Reading the interface between a minibinder and a bacterial transcriptional regulator

The binder covers a largely helical surface of a bacterial transcriptional regulator, where nonpolar side chains lie alongside charged ones. All structures and binding effects described here are computed, and none has been measured.

Target sequence: MTVGRNLRPHNQKLRLRAVSDFTMSKKEIRELTKAELEVMQILWDKGEAFVSELLEAMPEPRPAYNTVSTIVRILEKKGVVGYTPVGKSHRYRPLVAKEAYTRSFMNSVMSNFFDNSLSQMVSFFCEKEDLSVRETERILAIAREAIEKKKGVGR

Starting binder, 92 residues: SELAELREELYKIIAAMLVVIYELGEGSESPKEAKEELEEFAEQLEEIIEEIEELEEEEDEDDEEEEEEIASLIGLARMTLRFLRRVFMPSQ

Folding the sequences together gives this model.
């Protein structure tokens, strides 16, 4: 059999894996640990800092210097911090504003857990609060109407 | 009734909150606008909680259905407010 032109299943499989890998990788970049967020908050407040300055800003008990240095390198690998060489040291700074991080995190949540579906997100929230199907449908109806209003369908 | 009106108002705030979060994730809502809107919803939730607490004080203890509805509604309002404060409220 000349398989011939059925390279699509192979390419499609690779494409689907690539999309899935990208989504998982993007989700991991957007999900910062509590320790990583603590460091990011210091950087957002200071604008830039050496590892020693990050450590000084942390509450007691402070982690070891190597622990903070490792966290910063993880954040750099995730693309959320950068640095400028200053002598033999690095002065780190955030590459992503706090507000932009929040948006990217919510985008990841919507795409990975709710398939970018308003109704899935509403249903999840309402189920977590033990709302009935009728109550959930009411909230979803209100949400859809609010979206229509924001689109400026005013005539 | 007062309780039915508060329930509908709470549903409107929940829906509006979820729409803002949805649009922020979709990229059609700016982070600045989202923050401002969510802060306003938090204030409205605080007012609704106060109104429900006033109804709770006026509640007829013999009306178990109303007592259960008030408890459910205030629980939902407090949970929604806690969610908003954890995710979007600035550190002050």
């Amino acid at each position: 059999m000349t398989v011939g032109r059925n390279l699509r299943p192979h390419n499609q499989k690779l494409r689907l894996r690539a999309v899935s890998d990208f989504t998982m990788s993007k989700k991991e970049i957007r999900e910062l640990t509590k320790a990583e967020l603590e460091v990011m908050q210091i950087l957002w407040d200071k604008g830039e800092a050496f590892v020693s300055e990050l450590l000084e800003a942390m509450p007691e008990p402070r982690p070891a210097y190597n622990t903070v240095s490792t966290i910063v390198r993880i954040l750099e690998k995730k693309g959320v911090v950068g640095y400028t060489p200053v002598g033999k040291s690095h002065r780190y700074r955030p590459l992503v504003a706090k507000e932009a991080y929040t948006r990217s995190f919510m985008n990841s949540v919507m795409s990975n857990f709710f398939d970018n579906s308003l109704s899935q997100m509403v249903s999840f929230f309402c189920e977590k609060e033990d709302l009935s199907v009728r109550e959930t449908e009411r909230i979803l109806a209100i949400a859809r109407e609010a979206i229509e209003k924001k689109k400026g369908v005013g005539r | 009734s007062e309780l039915a009106e508060l329930r509908e108002e709470l549903y409107k705030i929940i829906a509006a909150m979820l729409v803002v979060i949805y649009e922020l994730g979709e990229g059609s809502e700016s982070p600045k606008e989202a923050k401002e809107e969510l802060e306003e919803f938090a204030e409205q939730l605080e007012e609704i909680i106060e109104e429900i607490e006033e109804l709770e004080e006026e509640e007829d203890e013999d009306d178990e259905e109303e007592e259960e509805e008030i408890a459910s509604l205030i629980g939902l309002a407090r949970m929604t407010l806690r969610f908003l404060r954890r995710v979007f409220m600035p550190s002050q």

Substitutions are always in the binder, and target residues are marked as such. Each variant is compared with the working design, the best so far, which at first is the starting binder.

1. What does Y22H/E37Q do to the working design? Prediction: The variant is predicted to bind more weakly. Y22, in helix 1, rests against target M110, L118 and I147, while E37, in helix 2, forms a salt bridge with target K150. Histidine offers less nonpolar surface and glutamine has no charge, so either could matter. The variant cannot be placed reliably, leaving its contacts unknown.

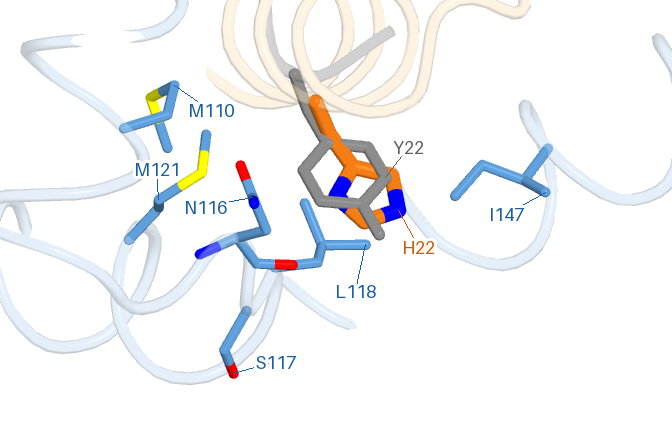
Y22H near target M110, L118 and I147, with the old side chain gray, the new one orange and target residues blue. Throughout, dashed lines are the polar contacts of just the one model drawn; some don't hold up in repeat predictions, and the text doesn't count them.

2. How does E23P/L24A fare? Prediction: The pair is predicted to be harmful. In helix 1, E23 pairs with target K150 and L24 leans on target R103. Proline removes the charge and tends to disrupt helices, and alanine shortens the reach. These are plausible causes only, since the modelled placement is uncertain.

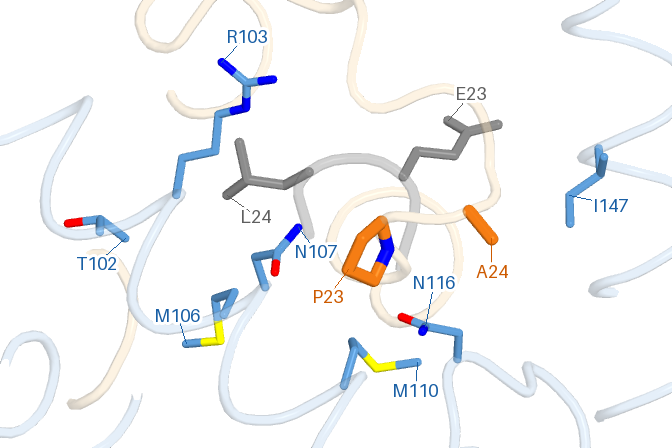
E23P/L24A laid onto the earlier design's pose, near target R103, M106 and N107.

3. What follows from E8D/G25S/L76H? Prediction: The predicted effect is negative, and no dependable pose emerges. In helix 1, E8 forms a salt bridge with target R138, and the G25 backbone hydrogen-bonds to target N107. L76, in helix 3, touches target E129 and L131. A shorter acid, crowding at the glycine or a polar ring replacing leucine could each be responsible.

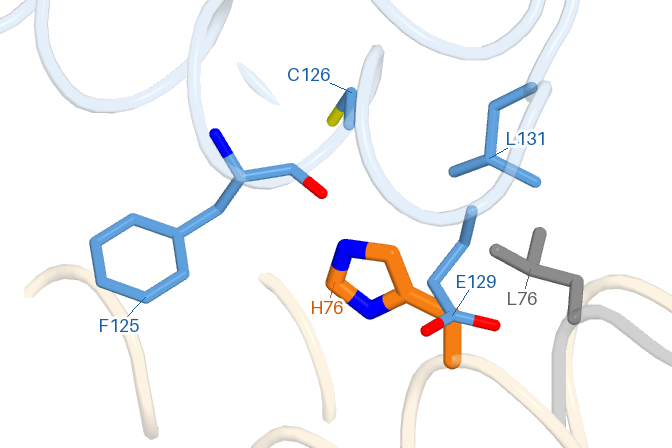
L76H beside target F125, C126, E129 and L131.

4. What is the effect of I14L/V19M/G25T, all in helix 1? Prediction: These substitutions are predicted to weaken binding. I14 lies against target F125 and I139, and V19 against target A143 and I147. Both replacements stay nonpolar but change shape, while threonine adds bulk near target N107. Without a trustworthy pose, poor fit remains a guess.

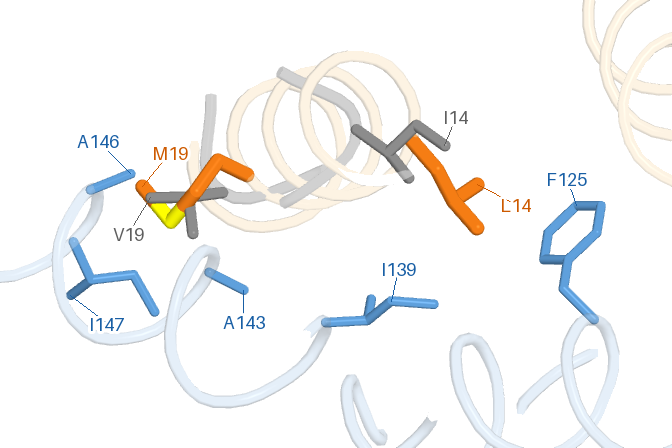
V19M and I14L with target F125, I139, A143 and I147.

5. How does V19A/I21Y/E29L compare? Prediction: It is inferior by the score, and its position on the target is unresolved. Alanine may leave a gap beside target A143 and I147, and tyrosine brings a large ring where I21, in helix 1, meets target M106. The loop residue E29 has no lasting target contact in the working design.

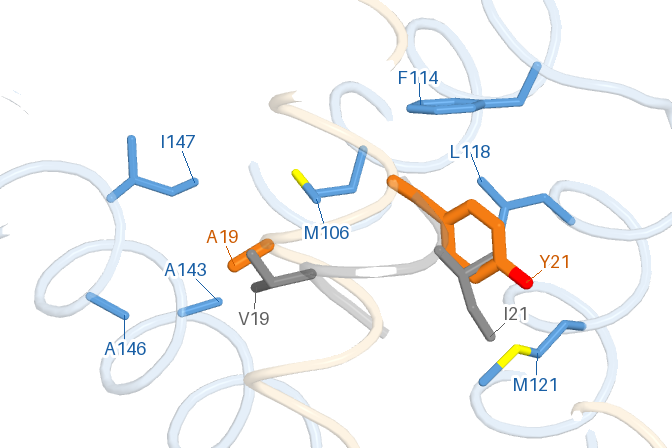
V19A and I21Y near target M106, M121, A143 and I147.

6. What happens with I14L/I21V/Y22A? Prediction: Weaker binding is expected. Valine trims the side chain facing target M106, alanine removes the ring facing target M110, L118 and I147, and leucine shifts the branching near target I139. Lost nonpolar contact is a reasonable inference, though no reliable structure confirms it.

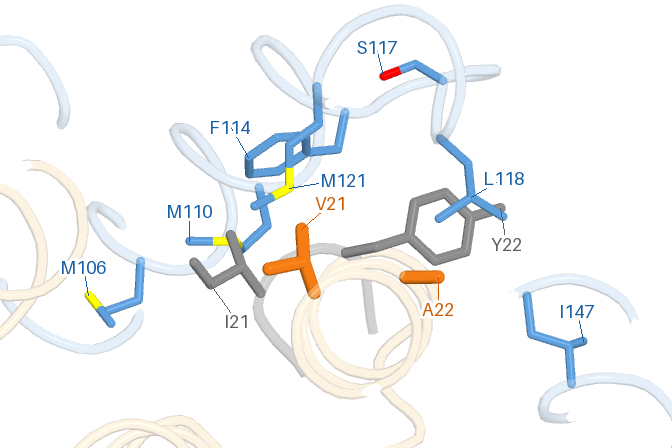
Y22A and I21V near target M106, M110, L118 and I147.

7. Does I14V/A15N/L24M change the outlook? Prediction: The combination is predicted to be harmful. A15, in helix 1, nestles against target I139, I142 and A143, probably an awkward setting for a larger, polar asparagine. Valine also shortens position 14, and methionine makes position 24 more flexible. The pose is too doubtful to separate these effects.

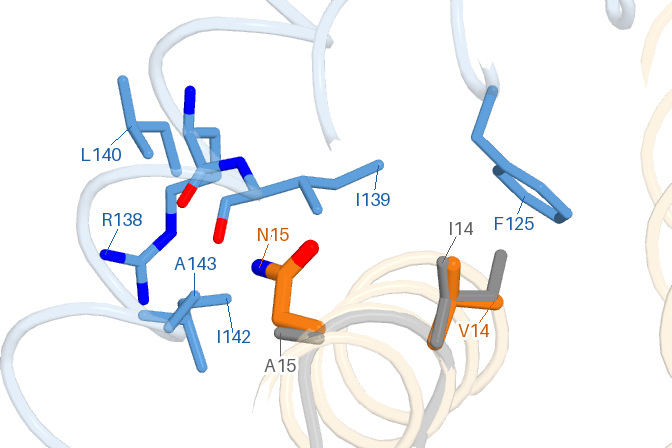
A15N and I14V laid onto the earlier design's pose, near target F125, I139, I142 and A143.

8. What comes of L18W/L24W/G25K? Prediction: The variant is predicted to bind more weakly, with no credible placement. L18, in helix 1, fits against target M121, V122 and F125. All the replacements are larger, so crowding is possible, and the lysine also brings positive charge into the neighbourhood of target R103.

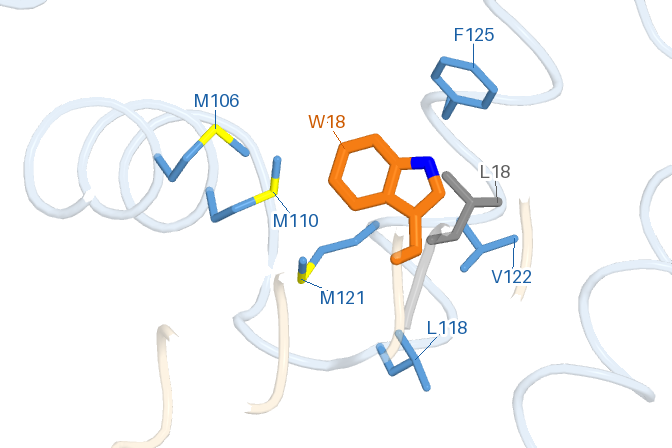
L18W among target L118, M121, V122 and F125.

9. Where does I21L/P31A/M79L stand? Prediction: It is inferior by the score. I21 contacts target M106, P31 in helix 2 contacts target E99 and R103, and M79 in helix 3 contacts target E129. All remain nonpolar and the variant's pose is uncertain, so the contacts do not explain the result.

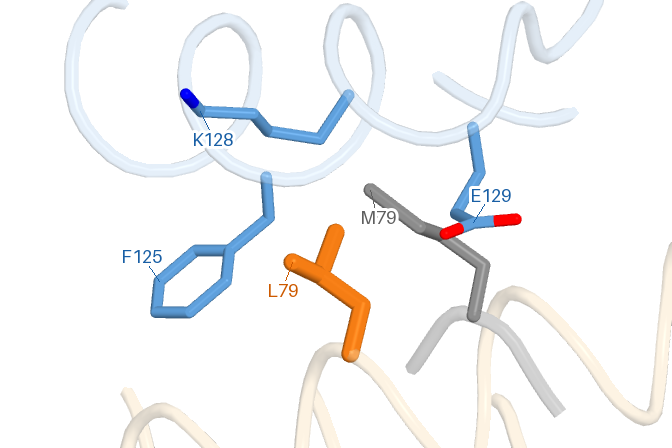
M79L beside target F125, K128 and E129.

10. What about A15V/E37D? Prediction: The predicted effect is negative. Valine adds a branch where A15 sits close to target I139, I142 and A143, and aspartate has less reach toward target K150. The model cannot settle this complex, so both explanations are tentative. The starting binder remains the working design.

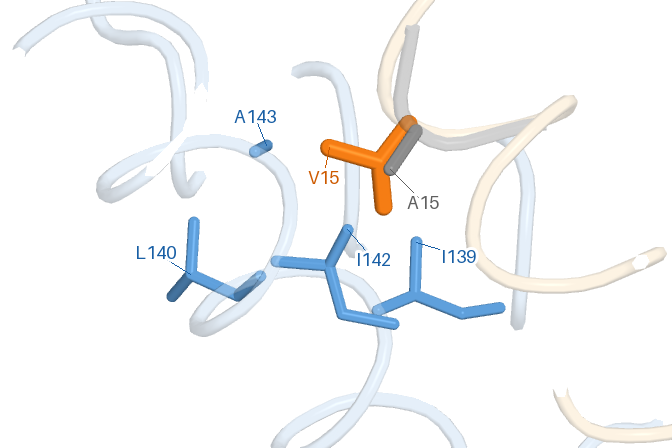
A15V laid onto the earlier design's pose, near target I139, I142 and A143.

11. How does P31A/T80I fare? Prediction: It is predicted to bind much more tightly and becomes the working design. T80, in helix 3, only grazes target F125, whereas I80 sits against the ring, a good match for a nonpolar side chain. A31 keeps contact with target E99, exchanges target R103 for T102, and makes a backbone hydrogen bond to target E99, plausibly using the amide hydrogen that proline lacks.

Elsewhere, I21 gains target F125, L24 gains target M106 and Y11 gains target R138. Y11 loses its hydrogen bond to target E135, K12 leaves target I142, and I14 leaves target F125. Neither substitution is tested alone, and P31A also appears in the inferior variant 9, so the credit belongs to the pair.

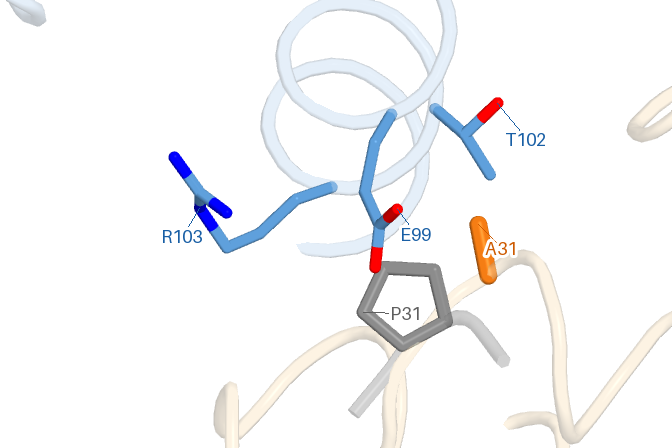
P31A with target E99, T102 and R103.

12. What does E29Q/M79F do? Prediction: The pair is predicted to be harmless, with no clear gain, and is not kept. E29 now forms a salt bridge with target K150, which neutral glutamine gives up. F79 touches target F125 and K128, as M79 does. The bridge may be dispensable, perhaps because E23 also pairs with that lysine.

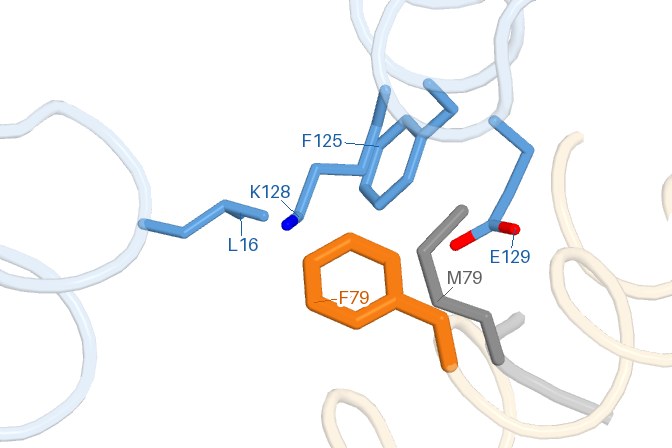
M79F beside target F125, K128 and E129.

13. What is the effect of I14F/E23D? Prediction: It is predicted to weaken binding greatly. F14 keeps target I139 and adds target L131, while D23 retains the salt bridge to target K150 but no longer lies along its side chain. The binder shifts: I21 loses target M121 and F125, and L24 loses target M106. New contacts from Y11, K12 and Y22 to target E135, I142 and M121, respectively, do not appear to compensate. The larger ring or the shorter acid may displace helix 1.

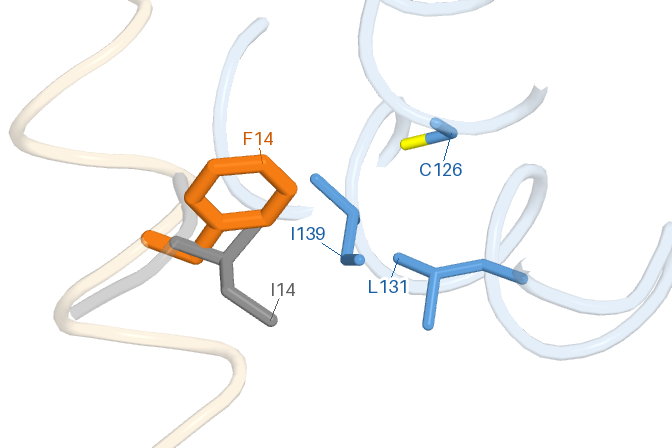
I14F with target C126, L131 and I139.

14. How does K32E/M89Y compare? Prediction: Predicted binding is essentially unchanged, and the working design stays. K32, in helix 2, only brushes target E99, and the loop residue M89 skims target L37, Q41 and K98. Neither replacement holds a lasting contact, suggesting that little is at stake here.

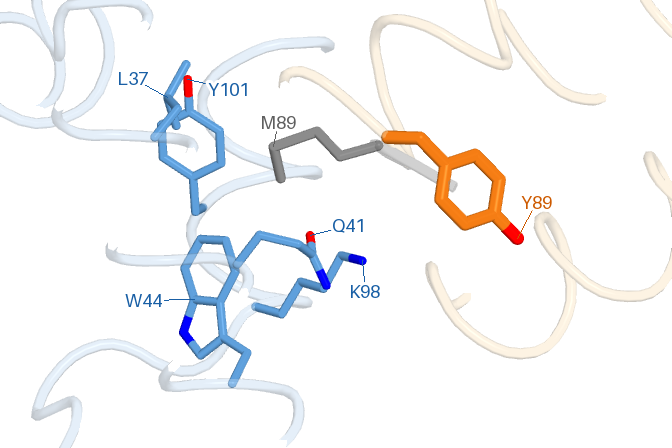
M89Y near target L37, Q41, W44 and K98.

15. What follows from A15Y/L24Q/L73F? Prediction: The variant is far inferior by the score and cannot be positioned with confidence. Tyrosine may be too large for the space A15 occupies against target I142 and A143. Glutamine puts a polar group where L24 meets target M106, and phenylalanine enlarges L73, in helix 3, which lightly touches target L131 and I139. Their separate effects are unknown.

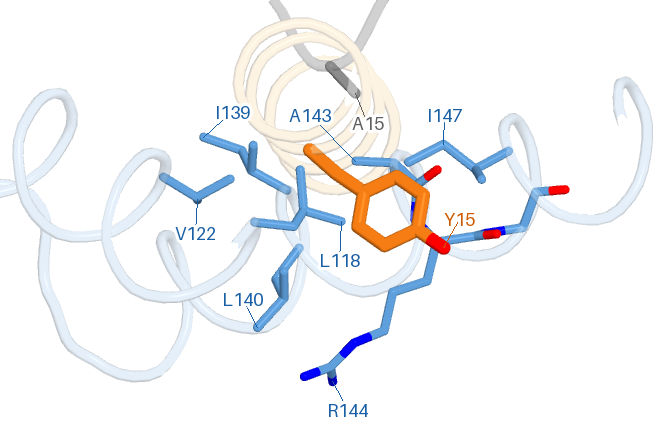
A15Y laid onto the earlier design's pose, near target I139, L140 and A143.

16. What happens with R7H/E26M/S91G? Prediction: The set is predicted to be helpful and is carried forward. In helix 1, position 7 has no stable target contact before or after, but M26 reaches target N116 where E26 holds no partner. In the final loop, a faint contact from S91 to target D45 gives way to faint ones from G91 to target K34, L37 and E38. P90 settles against target L37, and E69 trades contact with target E135 for a salt bridge to target R134. These added contacts may explain the gain, though no single substitution can be credited.

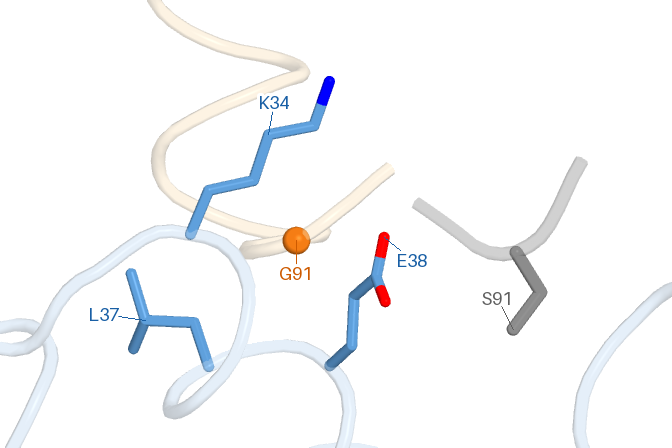
S91G near target K34, L37 and E38, with the old binder laid onto the new pose.

The best design overall carries R7H/E26M/P31A/T80I/S91G. It is predicted to bind much more tightly than the starting binder, and its interface is modelled with confidence.

Final binder: SELAELHEELYKIIAAMLVVIYELGMGSESAKEAKEELEEFAEQLEEIIEEIEELEEEEDEDDEEEEEEIASLIGLARMILRFLRRVFMPGQ

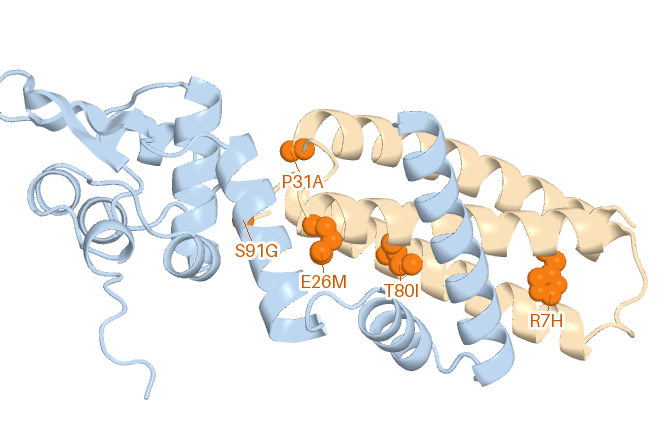
The final complex, with the target pale blue, the binder pale orange and side chains that differ from the start as orange spheres.

For this target, the predictions favor a nonpolar core. Binder L18, I21, L76, M79, I80 and F83 gather around target F125, while L24, F83 and V87 cover target M106. Y22 lays a large ring against target M110, L118, M121 and I147. Along target I139 to I147, the favored residues are Y11, isoleucine at 14, a small alanine at 15 and valine at 19.

Around that core, the predictions favor acids at binder positions 8, 23 and 69, facing target R138, K150 and R134. They also favor glycine at 25, alanine at 31 together with isoleucine at 80, and methionine at 26 alongside H7 and G91. Positions 29, 32 and 89 appear tolerant of the replacements tried in variants 12 and 14.

The changes to avoid are enlarging positions 15, 18 or 25, reshaping position 14, shrinking Y22, shortening the acid at 23 and putting polar groups at 24 or 76. Each is tested only in combination, often without a reliable pose, so these cautions are provisional.